Designing a minibinder against antibiotic biosynthesis monooxygenase

Target, antibiotic biosynthesis monooxygenase (possibly a single domain): MIVRSWRGVITAARALEYLDYLLETAVKDYLAVVGNRGVQICQRTFGDKTEFLVLSFWESYDAIRAFAGDDCERAVYYSKDAEFLLEREEKVLHYVVEFELL

Starting binder: QNANKVKIAVKEGKLIFLQLEFPTDGKDIEALKAVYEELKELLKEARKNGVKDAVKVVRRLMKIIKDLIKKASQ

All structures and outcomes here are computed predictions, not experimental measurements.

Mutant 1. The mutation is E to L at position 21, on the binder's second strand, where the glutamate only grazes target R37 and G38. Predicted affinity is far higher, and this becomes the baseline. The leucine rests against target G38 and F57, a nonpolar patch that probably suits it better than a charge. Binder K27 also gains contact with target L31 and hydrogen bonds to the backbone of target V33 and N36.

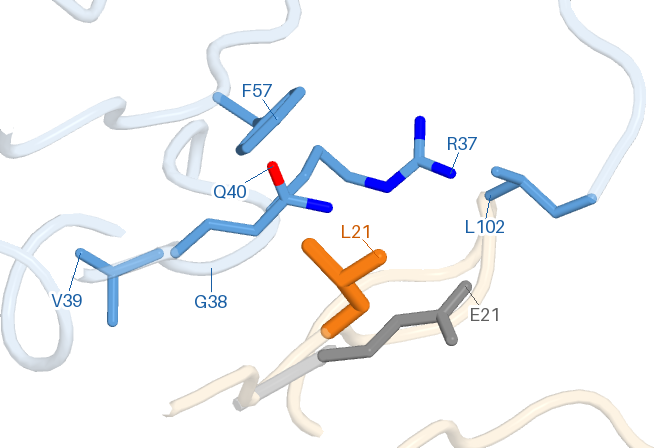
E to L at position 21 near target R37, G38 and F57, with the old side chain gray, the new one orange and target residues blue. Only one of the repeated predictions is pictured each time, with dashes for its possible hydrogen bonds; the text follows the consensus of the predictions, so the two can differ.

Mutant 2. Next come L to V at position 15 and D to E at position 53. Binder L15 makes a backbone hydrogen bond to target Q43, while D53, on the binder's second helix, touches target L16. The pair comes out ahead in the prediction and is carried forward. Those contacts persist, and the valine lies against target L19. Valine's preference for strands may help, but neither mutation can be credited alone.

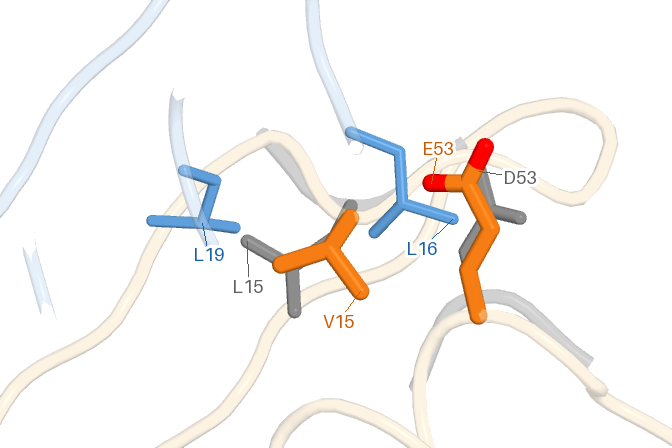
L to V at position 15 and D to E at position 53, with target L16 and L19.

Mutant 3. This combines K to Y at position 56 and V to R at position 57. The lysine contacts target L16 and D20, and the valine target L19. By the model, binding is much less likely, so the baseline stays. The tyrosine hydrogen-bonds to target D20 and the arginine forms a salt bridge with it, but binder L18, R60 and I64 lose packing. The larger side chains may crowd the helix out of position.

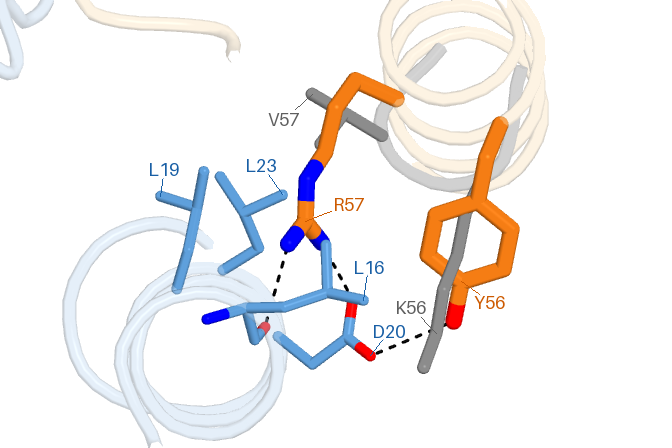
K to Y at position 56 and V to R at position 57, with target L16, L19, D20 and L23.

Mutant 4. The mutations are K to L at position 27 and L to M at position 61. The lysine, in a binder loop, touches target L31 and hydrogen-bonds to the backbone of target L31, V33 and N36; the leucine just brushes target L23. Predicted affinity is about the same, and neither is kept. Binder L27 now meets target A32 and V34, and M61 reaches target L23. New nonpolar contact may offset the lost hydrogen bonds.

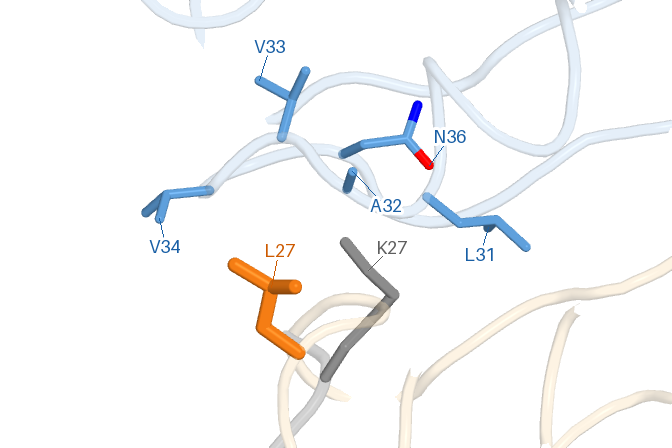
K to L at position 27, with target L31 to V34 and N36.

Mutant 5. Here we have I to L at position 16 and G to L at position 26. The isoleucine pairs with target Q43 through the backbone, and the loop glycine skims target R37 and E59. This mutant falls behind the baseline in the prediction. The pairing survives, and binder L26 finds no lasting partner. The contacts do not explain the drop.

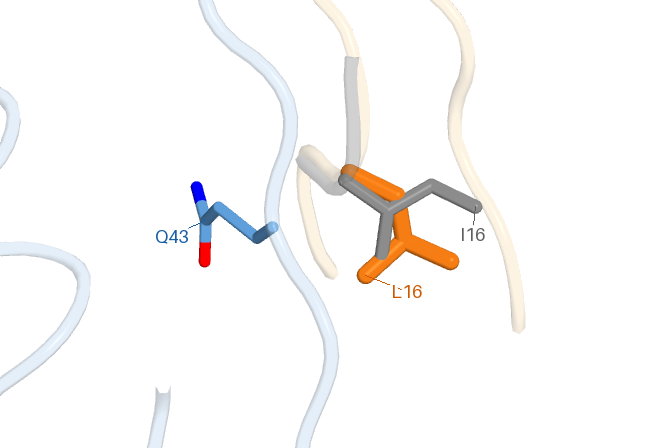
I to L at position 16, with target Q43.

Mutant 6. The strand receives V to S at position 15 and F to I at position 17. The valine touches target L19 and bonds to Q43, while the phenylalanine covers target Q40 and C42. Predicted affinity is far lower, and both are dropped. Each new residue makes only faint contact, and binder I16 loses its backbone pairing with target Q43. Smaller side chains apparently leave this end of the strand poorly anchored.

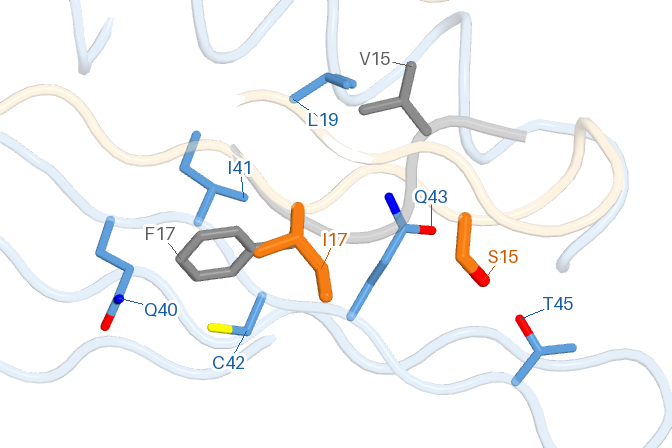
V to S at position 15 and F to I at position 17, with target L19, Q40, C42 and Q43.

Mutant 7. This one carries L to I at position 21 and F to D at position 22. The leucine sits on target G38 and F57; the phenylalanine contacts target L31 and R37, pairing with the latter's backbone. The model makes it less likely to bind, so the baseline stands. The aspartate gains a salt bridge to target R37 but leaves L31, and the isoleucine loses its patch. Binder T24 and K27 shed contacts too. The salt bridge seems insufficient compensation.

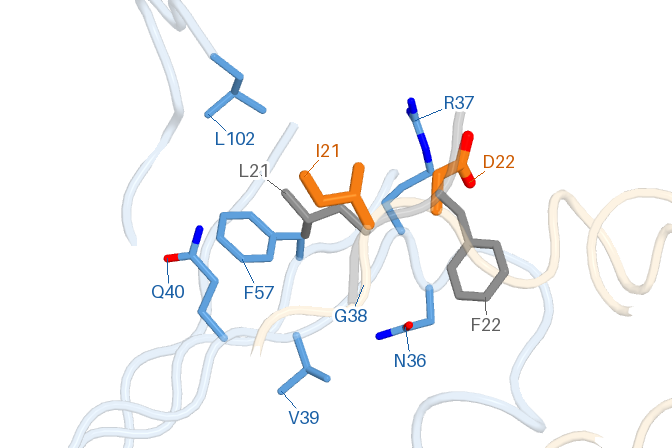
L to I at position 21 and F to D at position 22, with target N36 to Q40 and F57.

Mutant 8. The only mutation is F to E at position 22, replacing the ring beside target L31 and R37. It comes out far behind in the prediction and is discarded. The glutamate keeps just the backbone pairing with target R37, and binder T24 and K27 again lose hydrogen bonds. The ring probably supports the following loop as well as touching the target.

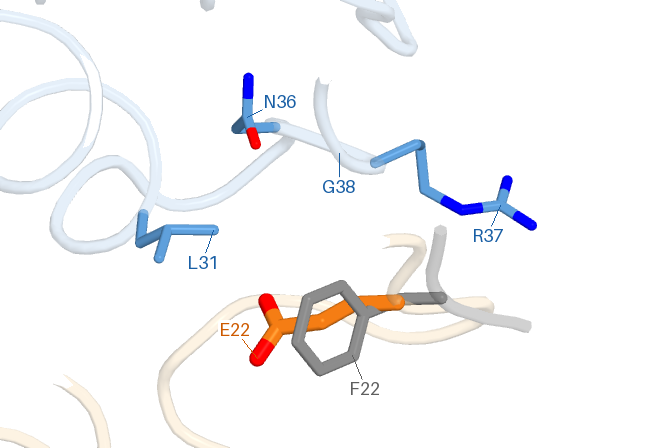
F to E at position 22, with target L31 and N36 to G38.

Mutant 9. Now take I to V at position 16, whose contact with target Q43 is through the backbone. The prediction is essentially level, and the baseline keeps isoleucine. Valine preserves the pairing, as expected when a similar strand-favoring residue fills a position that binds through its main chain.

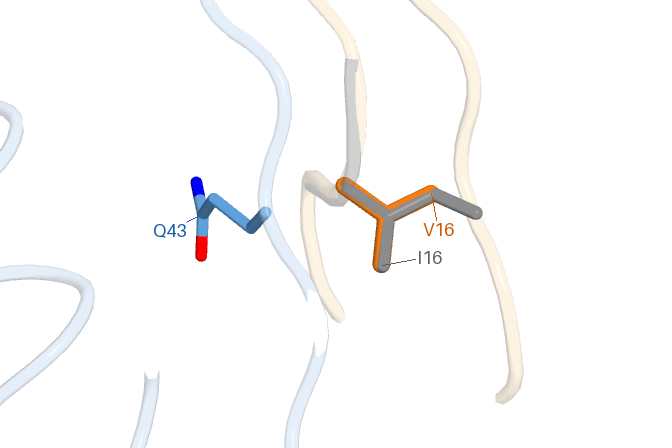
I to V at position 16, with target Q43.

Mutant 10. The mutations are F to L at position 17, Q to H at position 19, L to Q at position 21 and K to Y at position 27. The old residues contact, respectively, target Q40 and C42, Q40 again, G38 and F57, and the loop around V33. Binding is far less likely by the model, and none is retained. The histidine still hydrogen-bonds to target Q40, but binder L17 and Q21 hardly engage, and the tyrosine trades the lysine's contacts for target V34. Lost strand packing is a plausible cause.

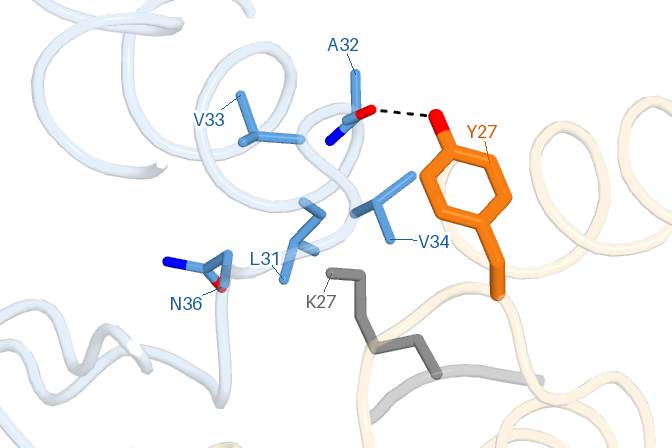
K to Y at position 27, with target L31 to V34 and N36.

Mutant 11. The helix takes R to Y at position 60 and L to R at position 61. The original arginine forms salt bridges with target D20 and E24 and lies along L23, which the leucine lightly touches. Predicted affinity is much lower, leaving the baseline in place. The model cannot position this binder reliably, so its contacts are unknown. Removing the salt bridges, or adding charge beside target L23, could be responsible.

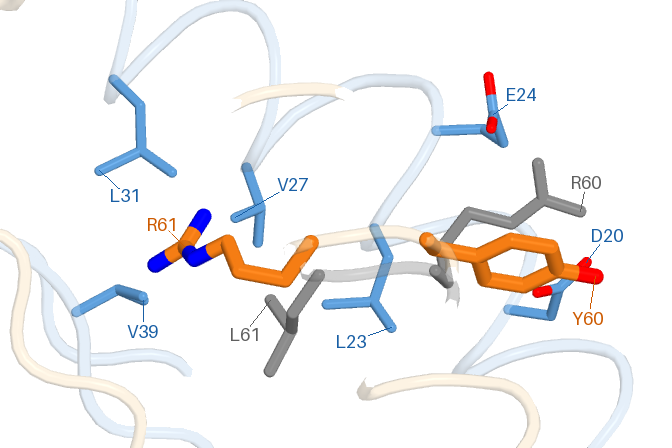
R to Y at position 60 and L to R at position 61, laid onto the earlier design's pose, with target D20, L23 and E24.

Mutant 12. This is G to N at position 26, where the glycine lies at the fringe of target R37 and E59. The mutant roughly ties with the baseline in the prediction and is not adopted. The asparagine has no consistent target contact, suggesting that this side chain contributes little directly.

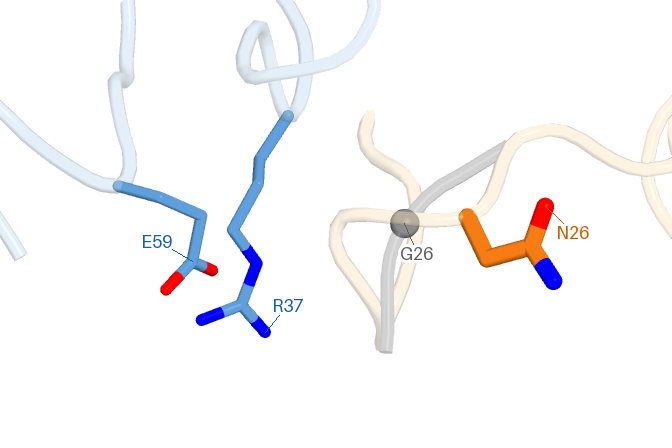
G to N at position 26, with target R37 and E59.

Mutant 13. Together come D to E at position 25, K to A at position 27, E to K at position 53 and L to M at position 61. The aspartate grazes target E59, the lysine grips the target loop, the glutamate touches target L16 and the leucine brushes target L23. The prediction puts this far behind, and the baseline holds. Binder K53 still touches target L16 and M61 meets target L23, but E25 only skims target R37. Alanine, unlike the earlier leucine, offers nothing in place of the lysine's contacts, which may explain part of the loss.

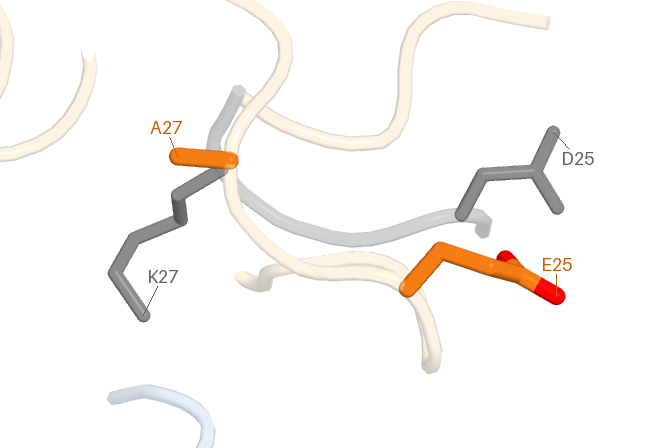
D to E at position 25 and K to A at position 27, with the old binder laid onto the new pose and no target residue near enough to draw.

Mutant 14. The mutations are Q to L at position 1, L to Y at position 18, L to I at position 20 and L to A at position 61. Binder Q1 has no stable target contact, and L61 very little. Binder L18 pairs with and rests on target I41, while L20 pairs with target V39 and touches L31. Predicted affinity is far lower; all are set aside. The pairings remain and the tyrosine adds target L23 and V39, but the isoleucine loses target L31 and the alanine touches nothing. The ring may be too bulky here, though it is not tested alone.

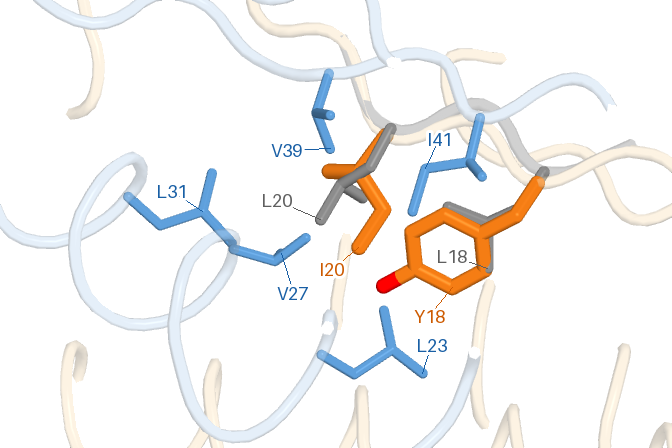
L to Y at position 18 and L to I at position 20, with target L23, L31, V39 and I41.

Mutant 15. Consider F to Q at position 22, again replacing the ring against target L31 and R37. The model rates binding less likely, so phenylalanine stays. Glutamine keeps both contacts and adds a hydrogen bond to the backbone of target L31, yet binder K27 loses its hold on the target loop. Every replacement so far at position 22 has come with lost K27 contacts, supporting the idea that the ring organizes this corner.

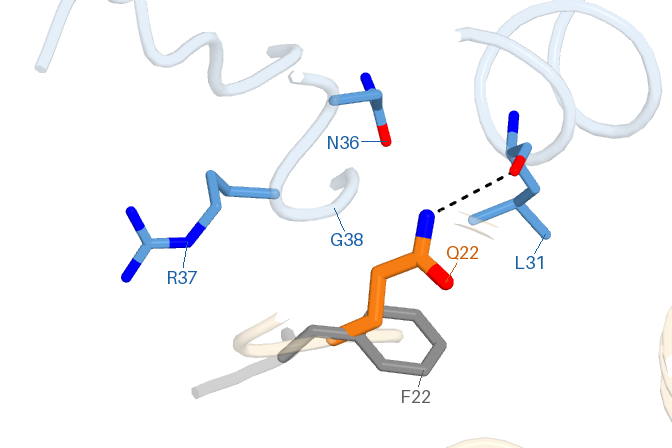
F to Q at position 22, with target L31 and N36 to G38.

Mutant 16. The single mutation is L to Y at position 20, where leucine touches target L31 and pairs with V39. The result trails far behind in the prediction and is not kept. Tyrosine retains both interactions, but binder T24 loses its hydrogen bond to target R37, and K27 its contacts with target L31 and V33. The larger ring probably disturbs the neighboring loop.

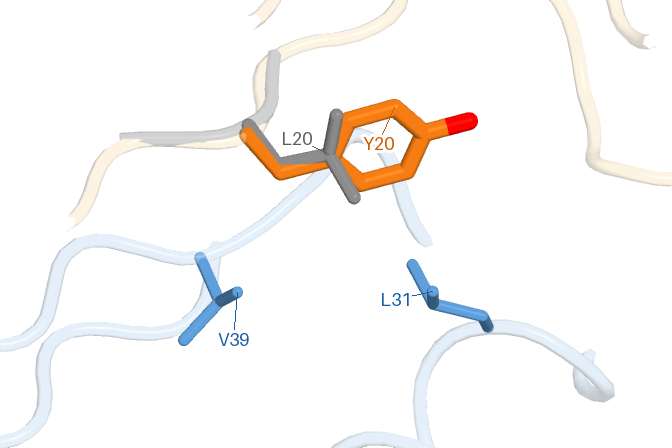
L to Y at position 20, with target L31 and V39.

Mutant 17. This mutant has E to Y at position 53, next to target L16. Predicted affinity is lower, and the glutamate remains. Tyrosine touches the same leucine, while binder L18 loses its packing against target I41. Extra bulk may shift the binder, although the contacts give no clear explanation.

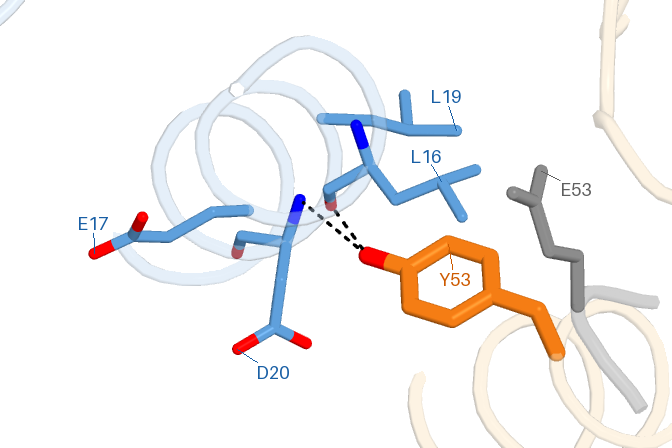
E to Y at position 53, with target L16, E17, L19 and D20.

Mutant 18. The set is I to V at position 16, Q to S at position 19, D to P at position 25 and K to V at position 56. The isoleucine pairs with target Q43, the glutamine hydrogen-bonds to target Q40, the aspartate grazes target E59, and the lysine touches target L16 and D20. By the model it is more likely to bind, and it becomes the baseline. Binder V16 and S19 keep their bonds, V56 contacts only target L16, and L21 and L68 gain target Q40 and A32, respectively. Serine may make room for L21, and proline may stiffen the loop. Since valine at position 16 was neutral alone, the gain probably involves the other mutations.

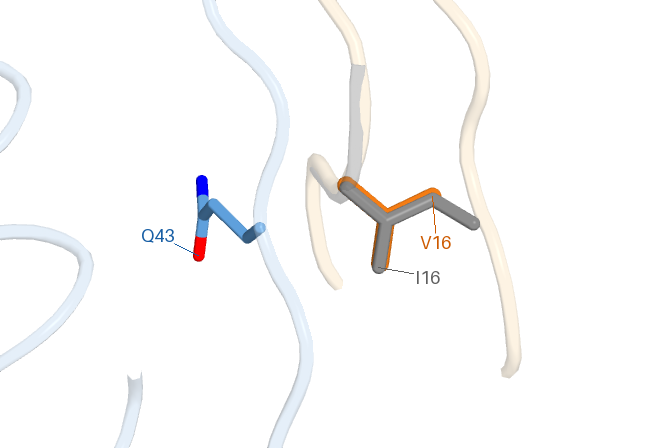
I to V at position 16, with target Q43.

Mutant 19. This combines S to G at position 19, E to L at position 53, L to A at position 61 and I to P at position 64. The old residues meet, in order, target Q40, L16, L23 (faintly), and L23 with K28. It comes out far behind in the prediction, and the baseline is unchanged. Glycine loses the hydrogen bond to target Q40, proline exchanges target L23 for L31, and binder L18, L20 and L21 all lose packing. Glycine in a strand and proline in a helix are generally destabilizing, so either could contribute.

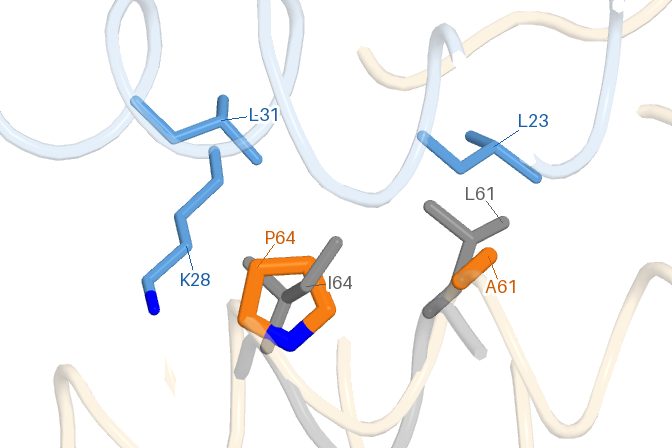
L to A at position 61 and I to P at position 64, with target L23, K28 and L31.

The best design overall is mutant 18, which also carries the mutations of mutants 1 and 2. Its predicted affinity is far higher than the starting binder's, and its interface is modelled confidently.

Final binder: QNANKVKIAVKEGKVVFLSLLFPTPGKDIEALKAVYEELKELLKEARKNGVKEAVVVVRRLMKIIKDLIKKASQ

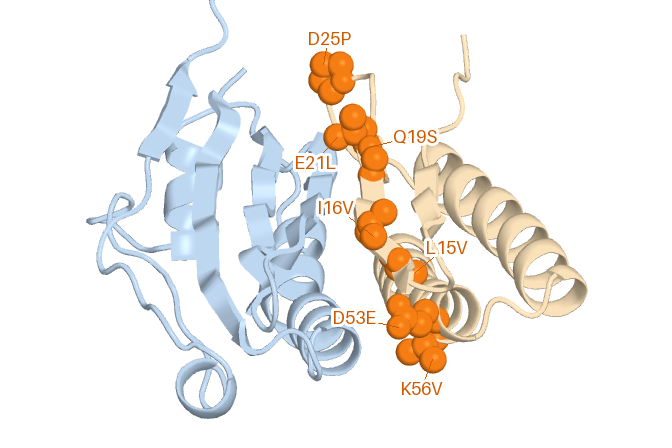
The final complex, with the target pale blue, the binder pale orange and side chains that differ from the start as orange spheres.

The predictions favor a binder strand, positions 15 to 22, whose backbone pairs with target R37 to Q43. The clearest gain comes from leucine at binder position 21, against target G38 and F57. The model also prefers phenylalanine at position 22 and leucine at position 20, both of which appear to support the loop that presents binder K27 to the target backbone. With less isolated evidence, it favors valine at position 15, phenylalanine at 17, leucine at 18 and a hydrogen-bonding residue at 19 for target Q40. Position 16 accepts isoleucine or valine.

On the binder's helix, the predictions favor aliphatic residues at positions 56, 57, 64 and 68 along target L16, L19, L23 and L31, with arginine at position 60 for target D20 and E24. They disfavor polar or acidic residues at position 22 and tyrosine at 20 or 53. Combinations that enlarge positions 56 and 57, or put glycine in the strand and proline in the helix, also fare poorly. In these models, a new salt bridge or hydrogen bond does not make up for disturbing the surrounding fit.